Replacements in a minibinder for a Methanomicrobium flavodoxin domain-containing protein

Target, a flavodoxin domain-containing protein from Methanomicrobium: MTKKVLVAYATRYGSTKDIADKIAQILTEDGYDADSKNILDITQTDEYGAVIAGSAIQMGKWLPEAKDFMQTFKSHLNRVPLFVFSCGITLNKPDENVIRKAYFSTDEIKQYVSPKETGLFAGKLDTSLLSDSDKDLVVLAKPECGDFRDYDEVKKWVLKIESEYLR

Starting binder: SEERKRNLKLYKRMFKFLKEKKGFDDSELIDFAFYLIDVFSNQGVKRTEKSIEKALFEFLGDNPELRKEYEEFMKEEEKKEQ

The two are predicted to dock like this:
């Protein structure tokens, strides 16, 4: 197990970070050398032999910093196995249209890079840390509150990546 | 506070505008709510009527026809409340 794996994430409310940290944890438990890093803190990728990159979704699209990361590091990301995932609170209780939109969330990055696998994961909405003004917006939007993250699904996805690409 | 009450009234009208005039579904309304939370809480923009409206127009793609449609809608909502 000589590959070092980067798990890069872009998040707004911590859900995507928590999933990225879990992915790195599973990889580490399975004997890989894995780093989980906020995309904004990454200045180089050259030491990584595989990259898993994830972003929260807004309006069916990856966050701007996640798209910028893919463009900035595309040379290396095209030389190594790349896997991507999208996370969003709209995926907590999705219908078919929401799932379909989420699959298209990576369309913009595909002009720069070619991911081997794509994952979609539900998020967590915890309103306890929001200001009263932010809670007013949540009350109006009526999102599904709670933790809908399925870490067994995340583990299954990571194990597939390991068996098919990382041996 | 009076500022929070004023902003909540504005949010209610904006949500109605998005739903009735722009055809937003529930997931799109959720996305707008979290877009505003990001602007005002994570980026630290001061929360005013002007900045809230600017955020709406940036979210939708600002243009003169959008602004006119919004202004007409807001005038109609104001009349209903009198």
């Amino acid at each position: 197990m000589t590959k070092k794996v980067l798990v890069a994430y872009a998040t707004r409310y911590g859900s995507t970070k928590d999933i990225a940290d879990k992915i790195a944890q599973i990889l580490t438990e399975d004997g890989y050398d894995a780093d989980s890093k906020n995309i904004l803190d990454i200045t180089q990728t050259d030491e990584y032999g595989a990259v898993i990159a994830g972003s929260a979704i807004q309006m069916g699209k990856w966050l701007p910093e996640a798209k910028d990361f893919m463009q900035t590091f595309k040379s290396h990301l095209n030389r190594v196995p790349l896997f991507v995932f999208s996370c969003g609170i709209t995926l907590n209780k999705p219908d078919e249209n929401v799932i379909r939109k989420a699959y298209f969330s990576t369309d913009e990055i595909k002009q720069y890079v070619s991911p081997k696998e794509t994952g979609l994961f539900a998020g967590k909405l915890d309103t306890s840390l929001l200001s009263d003004s932010d809670k007013d917006l949540v009350v109006l939007a009526k999102p599904e509150c709670g933790d809908f993250r399925d870490y067994d699904e995340v583990k299954k996805w990571v194990l597939k990546i390991e068996s098919e690409y990382l041996r | 506070s009076e500022e929070r009450k004023r902003n909540l009234k504005l949010y209610k009208r904006m949500f109605k505008f998005l739903k009735e005039k722009k055809g937003f579904d529930d997931s799109e309304l959720i996305d707008f709510a979290f877009y505003l939370i990001d602007v005002f809480s994570n980026q630290g923009v001061k929360r005013t009527e002007k900045s809230i409206e600017k955020a709406l127009f940036e979210f939708l793609g600002d243009n003169p026809e959008l602004r006119k449609e919004y202004e007409e809608f807001m005038k109609e909502e104001e009349k209903k409340e009198q």

All structures and binding outcomes here are computed from models of the complex, and none is measured.

Mutant 1. Aspartate goes in place of Phe34, a residue in the binder's second helix that rests against target Tyr13, Ile89, Leu125 and Pro143 and hydrogen-bonds to Tyr13 through its backbone. Engineered into the starting design, the replacement roughly preserves predicted binding. Asp34 reaches only Tyr13, with which it forms a hydrogen bond, while binder Tyr35 picks up target Gln58. These contacts may offset the lost hydrophobic packing. The starting design remains the baseline.

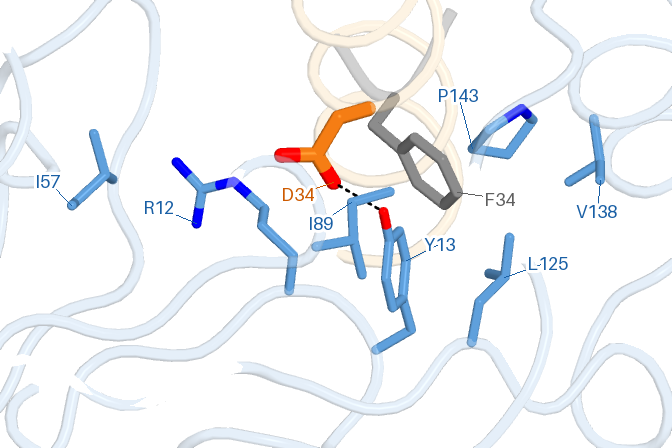
Aspartate in place of Phe34 near target Tyr13, Ile89, Leu125 and Pro143, with the old side chain gray, the new one orange and target residues blue. The close-ups each come from a single predicted structure, whose polar contacts are dashed; some don't hold up in repeat predictions, and the text doesn't count them.

Mutant 2. This has leucine in place of Phe59, which touches target Met59 from the binder's third helix. With leucine, the modelled complex seems more tightly bound. Leu59 keeps that contact, binder Tyr35 joins it, and binder Asp38 hydrogen-bonds to target Gln58, although binder Asp31 loses its bond to the Met59 backbone. The smaller side chain may let the binder settle better around this target loop. This becomes the baseline.

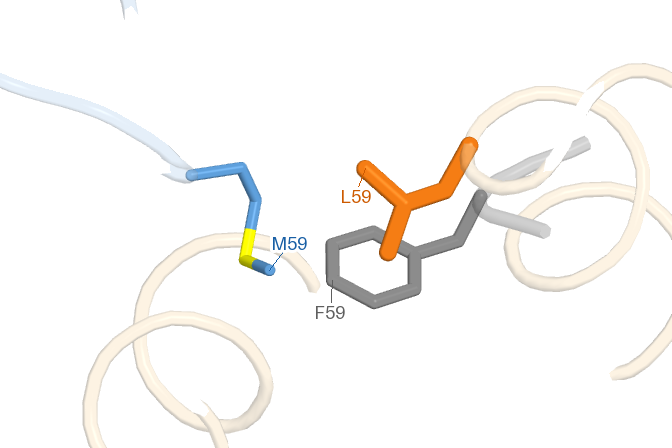
Leucine in place of Phe59, beside target Met59.

Mutant 3. The second helix takes isoleucine in place of Asp31, which touches target Met59, and tyrosine in place of Phe34, which meets target Tyr13, Ile89 and Leu125. The variant is predicted to bind far less tightly than the baseline. Both new residues add contacts, Ile31 with target Thr90 and Tyr34 with target Val138, but the hydrogen bonds from binder position 34 to Tyr13 and from binder Asp38 to Gln58 disappear. The added bulk may displace the helix, though neither replacement can be singled out. Both are dropped.

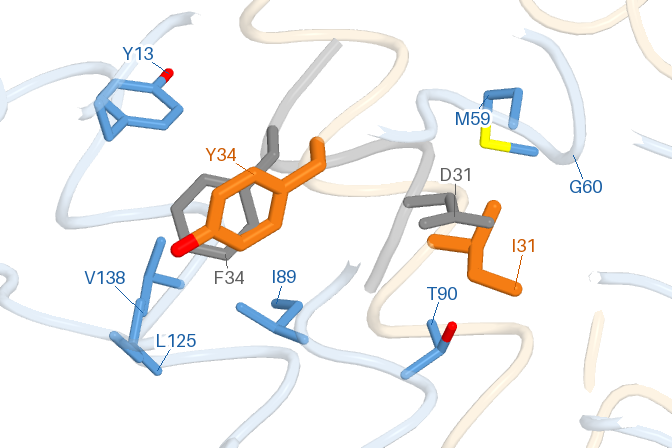
Isoleucine in place of Asp31 and tyrosine in place of Phe34, with target Tyr13, Met59, Ile89, Thr90, Leu125 and Val138.

Mutant 4. Threonine goes in place of Phe15, which lies in the first helix against target Leu137, Leu140 and Ala141. Histidine goes in place of Arg47, a loop residue that touches target Ser133 and forms a salt bridge with target Asp134. When both are applied, predicted contact with the target should weaken. Thr15 makes no lasting contact, and His47 only grazes Ser133 and Leu137. Both side chains are probably too short, and histidine is usually uncharged. The baseline stands.

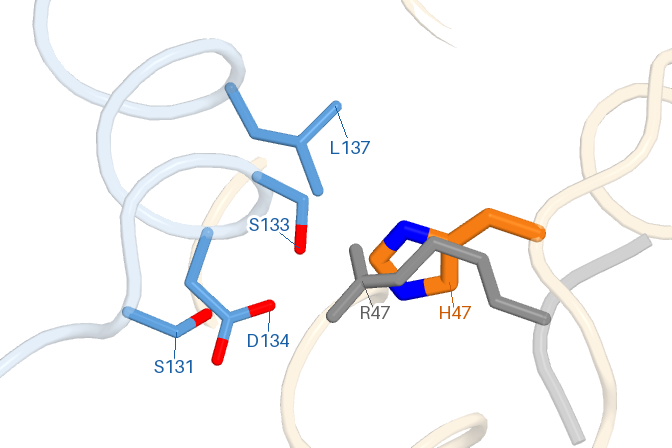
Histidine in place of Arg47, near target Ser133, Asp134 and Leu137.

Mutant 5. Tyrosine goes in place of Phe15, over target Leu137, Leu140 and Ala141, and leucine in place of Phe34, against target Tyr13, Ile89 and Leu125. For this pair, the direction of predicted binding is upward. Tyr15 still covers Leu140 and Ala141 and now hydrogen-bonds to the Leu137 backbone. Leu34 keeps Tyr13 and Ile89, and binder Asp31 regains its bond to the target Met59 backbone. An anchoring hydroxyl and a more compact hydrophobic residue could each help, but their shares are unknown. Both enter the baseline.

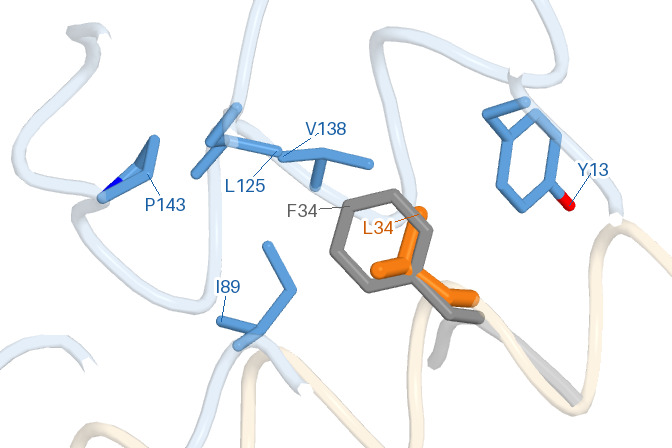
Leucine in place of Phe34, among target Tyr13, Ile89, Leu125, Val138 and Pro143.

Mutant 6. This has isoleucine in place of Met14 in the first helix and lysine in place of Gly23 in the following loop, where neither original residue steadily touches the target. In the model, the variant looks like neither a better nor a worse binder than the baseline. The new residues also stay clear of the target, which likely explains the indifference. Neither is kept.

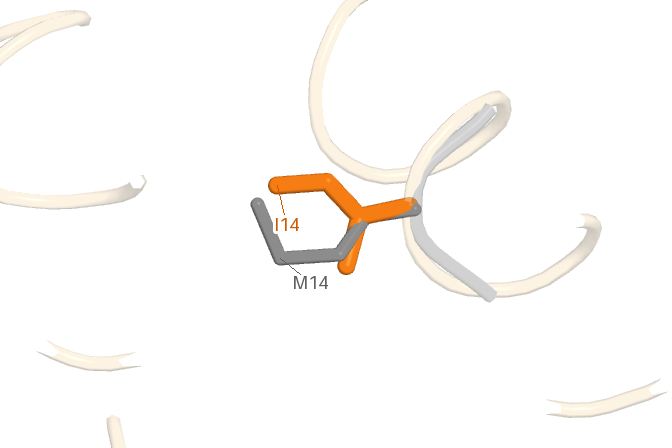
Isoleucine in place of Met14, with no target residue near enough to draw.

Mutant 7. Isoleucine goes in place of Arg4, whose salt bridge links the first helix to target Asp136, and tyrosine in place of Ala33, which faces target Leu137 and Val138 from the second helix. Engineered into the baseline, the pair greatly loosens predicted binding. Ile4 has no charge and merely brushes target Ser133, while Tyr33 reaches the same partners as alanine. Binder Leu8 loses Asp136, and binder Tyr11 loses target Leu140. The missing salt bridge, a large ring wedged into a small space, or both could be loosening the first helix's hold. The baseline is unchanged.

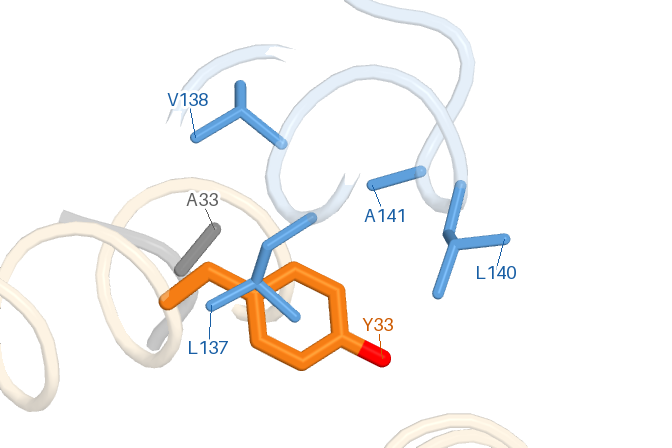
Tyrosine in place of Ala33, facing target Leu137, Val138, Leu140 and Ala141.

Mutant 8. Methionine goes in place of Leu8, which touches target Asp136 and Leu140 from the first helix, and asparagine in place of Ser27, which touches target Thr90 from the second. With these, the modelled complex seems about as tightly bound. Met8 keeps both partners, and Asn27 lightly skims target Ile89, Thr90 and Lys93. Each replacement retains its predecessor's hydrophobic or polar character, which may be sufficient here. Neither is carried forward.

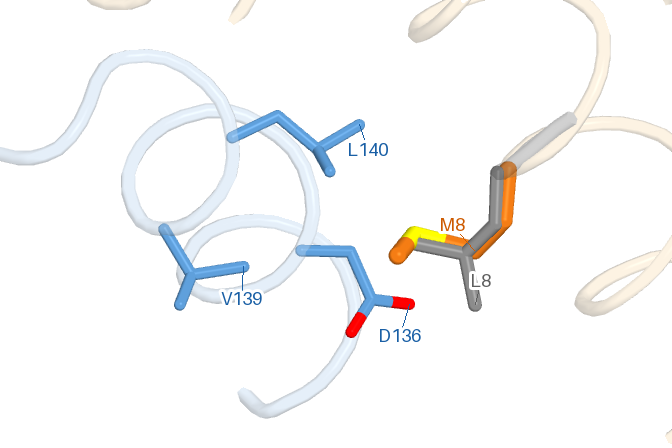
Methionine in place of Leu8, near target Asp136, Val139 and Leu140.

Mutant 9. This has glutamine in place of Arg47, which hydrogen-bonds to the backbone of target Ser133 and pairs with target Asp134. The variant is expected to bind less tightly than the baseline. Gln47 makes neither bond and hardly reaches Ser133. Together with the histidine in mutant 4, this suggests that the site needs arginine's length and positive charge. Arg47 stays.

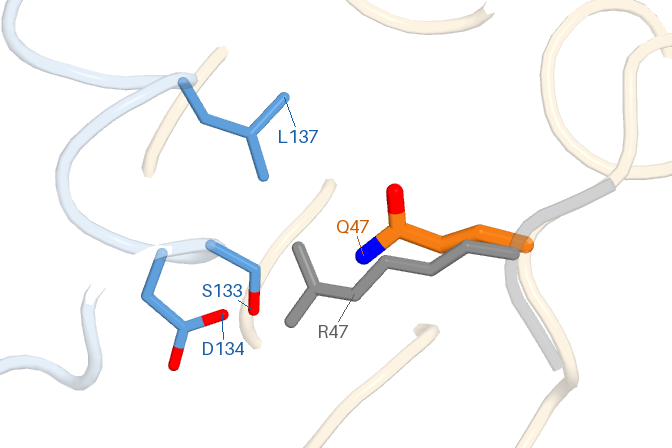
Glutamine in place of Arg47, near target Ser133, Asp134 and Leu137.

Mutant 10. Valine goes in place of Ile37, which meets target Asp134 and Leu137 from the second helix, and lysine in place of Glu58, a third-helix residue with no persistent target contact. When both are applied, predicted contact with the target should strengthen. Val37 keeps its partners and adds target Tyr13. The backbone of binder Leu34 hydrogen-bonds to Tyr13, and binder Leu29 reaches target Ala141. The smaller valine may seat the helix more closely. Lys58 stays off the target, but an indirect contribution cannot be excluded. Both join the baseline.

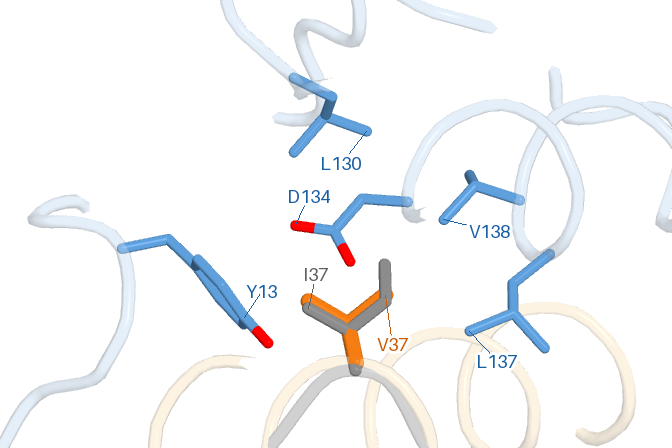
Valine in place of Ile37, among target Tyr13, Leu130, Asp134, Leu137 and Val138.

Mutant 11. Isoleucine goes in place of Met14, away from the target, and leucine in place of Phe24, a loop residue resting on target Met59. Predicted binding shows no clear movement in either direction. Ile14 remains out of contact and Leu24 only just reaches Met59, so the phenylalanine's contact appears to matter little. The baseline is retained.

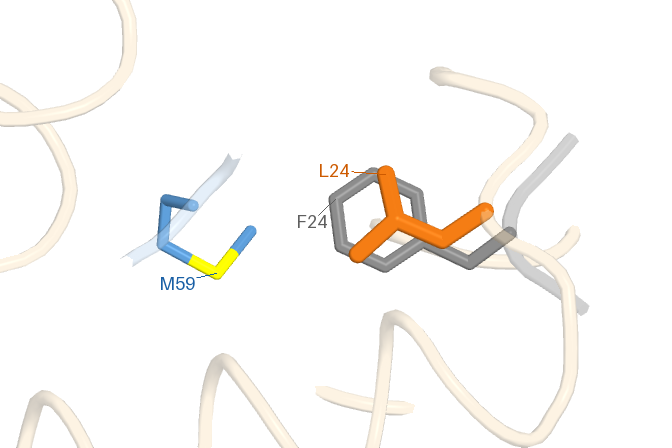
Leucine in place of Phe24, near target Met59.

Mutant 12. The same loop takes lysine in place of Gly23, which has no regular target partner, and leucine in place of Phe24, beside target Met59. The modelled variant looks about as good a binder as the baseline. Neither new residue holds a contact, and binder Asp31 loses some packing while binder Tyr15 and Phe40 gain some on target Leu137. The loop again seems dispensable for gripping the target. Neither replacement is adopted.

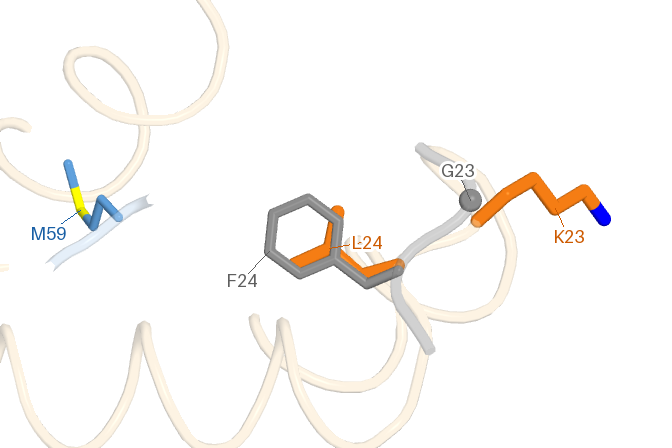
Lysine in place of Gly23 and leucine in place of Phe24, with target Met59.

Mutant 13. Early in the second helix, arginine goes in place of Glu28, the salt-bridge partner of target Lys101. Glutamate goes in place of Asp31, which touches target Met59 and Thr90 and hydrogen-bonds to the Met59 backbone. Engineered into the baseline, the pair loosens predicted binding. Glu31 keeps aspartate's contacts, whereas Arg28 loses the salt bridge and just grazes Met59 and Thr90. Reversing the charge near Lys101 is the likelier cause, though this mutant does not isolate it. Both are discarded.

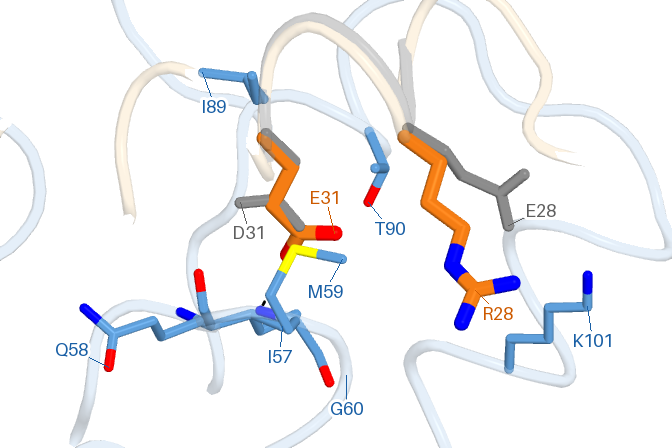
Arginine in place of Glu28 and glutamate in place of Asp31, near target Met59, Thr90 and Lys101.

Mutant 14. This has proline in place of Glu28, which pairs with target Lys101. With proline, the modelled complex seems more loosely bound. Pro28 makes no sustained target contact. Proline can also disturb a helix, but the lost salt bridge is common to this mutant and the previous one, making it the simpler explanation. Glu28 stays.

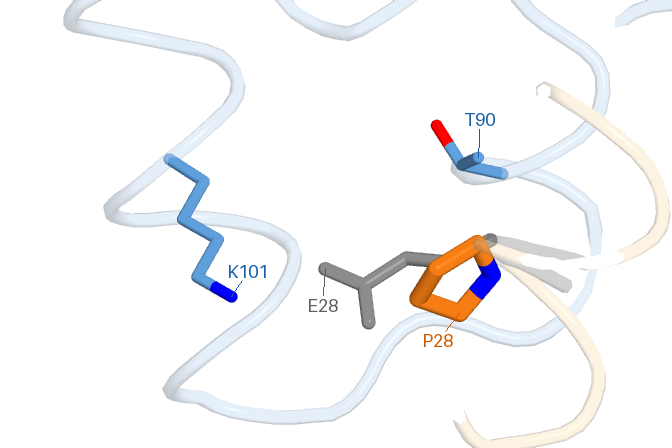
Proline in place of Glu28, near target Thr90 and Lys101.

Mutant 15. Lysine goes in place of Gly23, a loop residue lying off the target. The variant is predicted to bind about as tightly as the baseline. Lys23 finds no partner either, consistent with mutants 6 and 12, so its charge probably has nothing to act on. Gly23 stays.

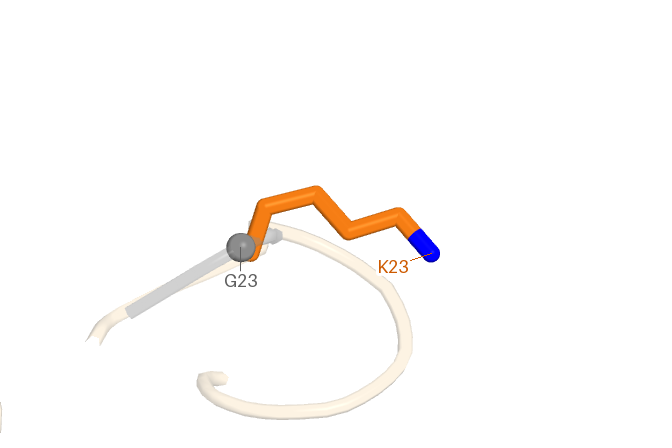
Lysine in place of Gly23, with no target residue close enough to show.

The best design is mutant 10, predicted to bind far better than the start. It carries Tyr15, Leu34, Val37, Lys58 and Leu59.

Final binder: SEERKRNLKLYKRMYKFLKEKKGFDDSELIDFALYLVDVFSNQGVKRTEKSIEKALFKLLGDNPELRKEYEEFMKEEEKKEQ

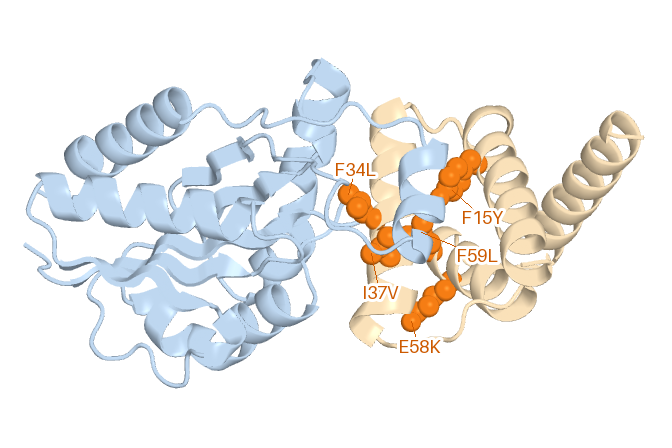
The whole final complex, with the target pale blue, the binder pale orange and side chains that differ from the start as orange spheres.

The predictions favor a hydrophobic center of modest bulk, bordered by matched charges. On the binder's second helix, Leu34 and Val37 fit around target Tyr13, Ile30 and Leu34 cover target Ile89, and little Ala33 faces target Val138. From the first helix, Leu8, Tyr11 and Tyr15 cover target Leu140, with Tyr15 also hydrogen-bonding to the Leu137 backbone. Against target Met59, leucine at binder position 59 is preferred to phenylalanine.

At the edges, the models favor a long positive side chain at binder position 47 for target Asp134 and an acid at 28 for target Lys101, each supported by a single replacement. Binder Arg4 pairs with target Asp136, binder Asp31 bonds to the target Met59 backbone, and binder Asp38 pairs with target Arg12, but none of these is tested alone. Binder positions 14, 23 and 24 tolerate the replacements tried. The predictions argue against removing or reversing the paired charges and, on the weaker evidence of double mutants, against shrinking position 15 or placing tyrosine at 33 or 34.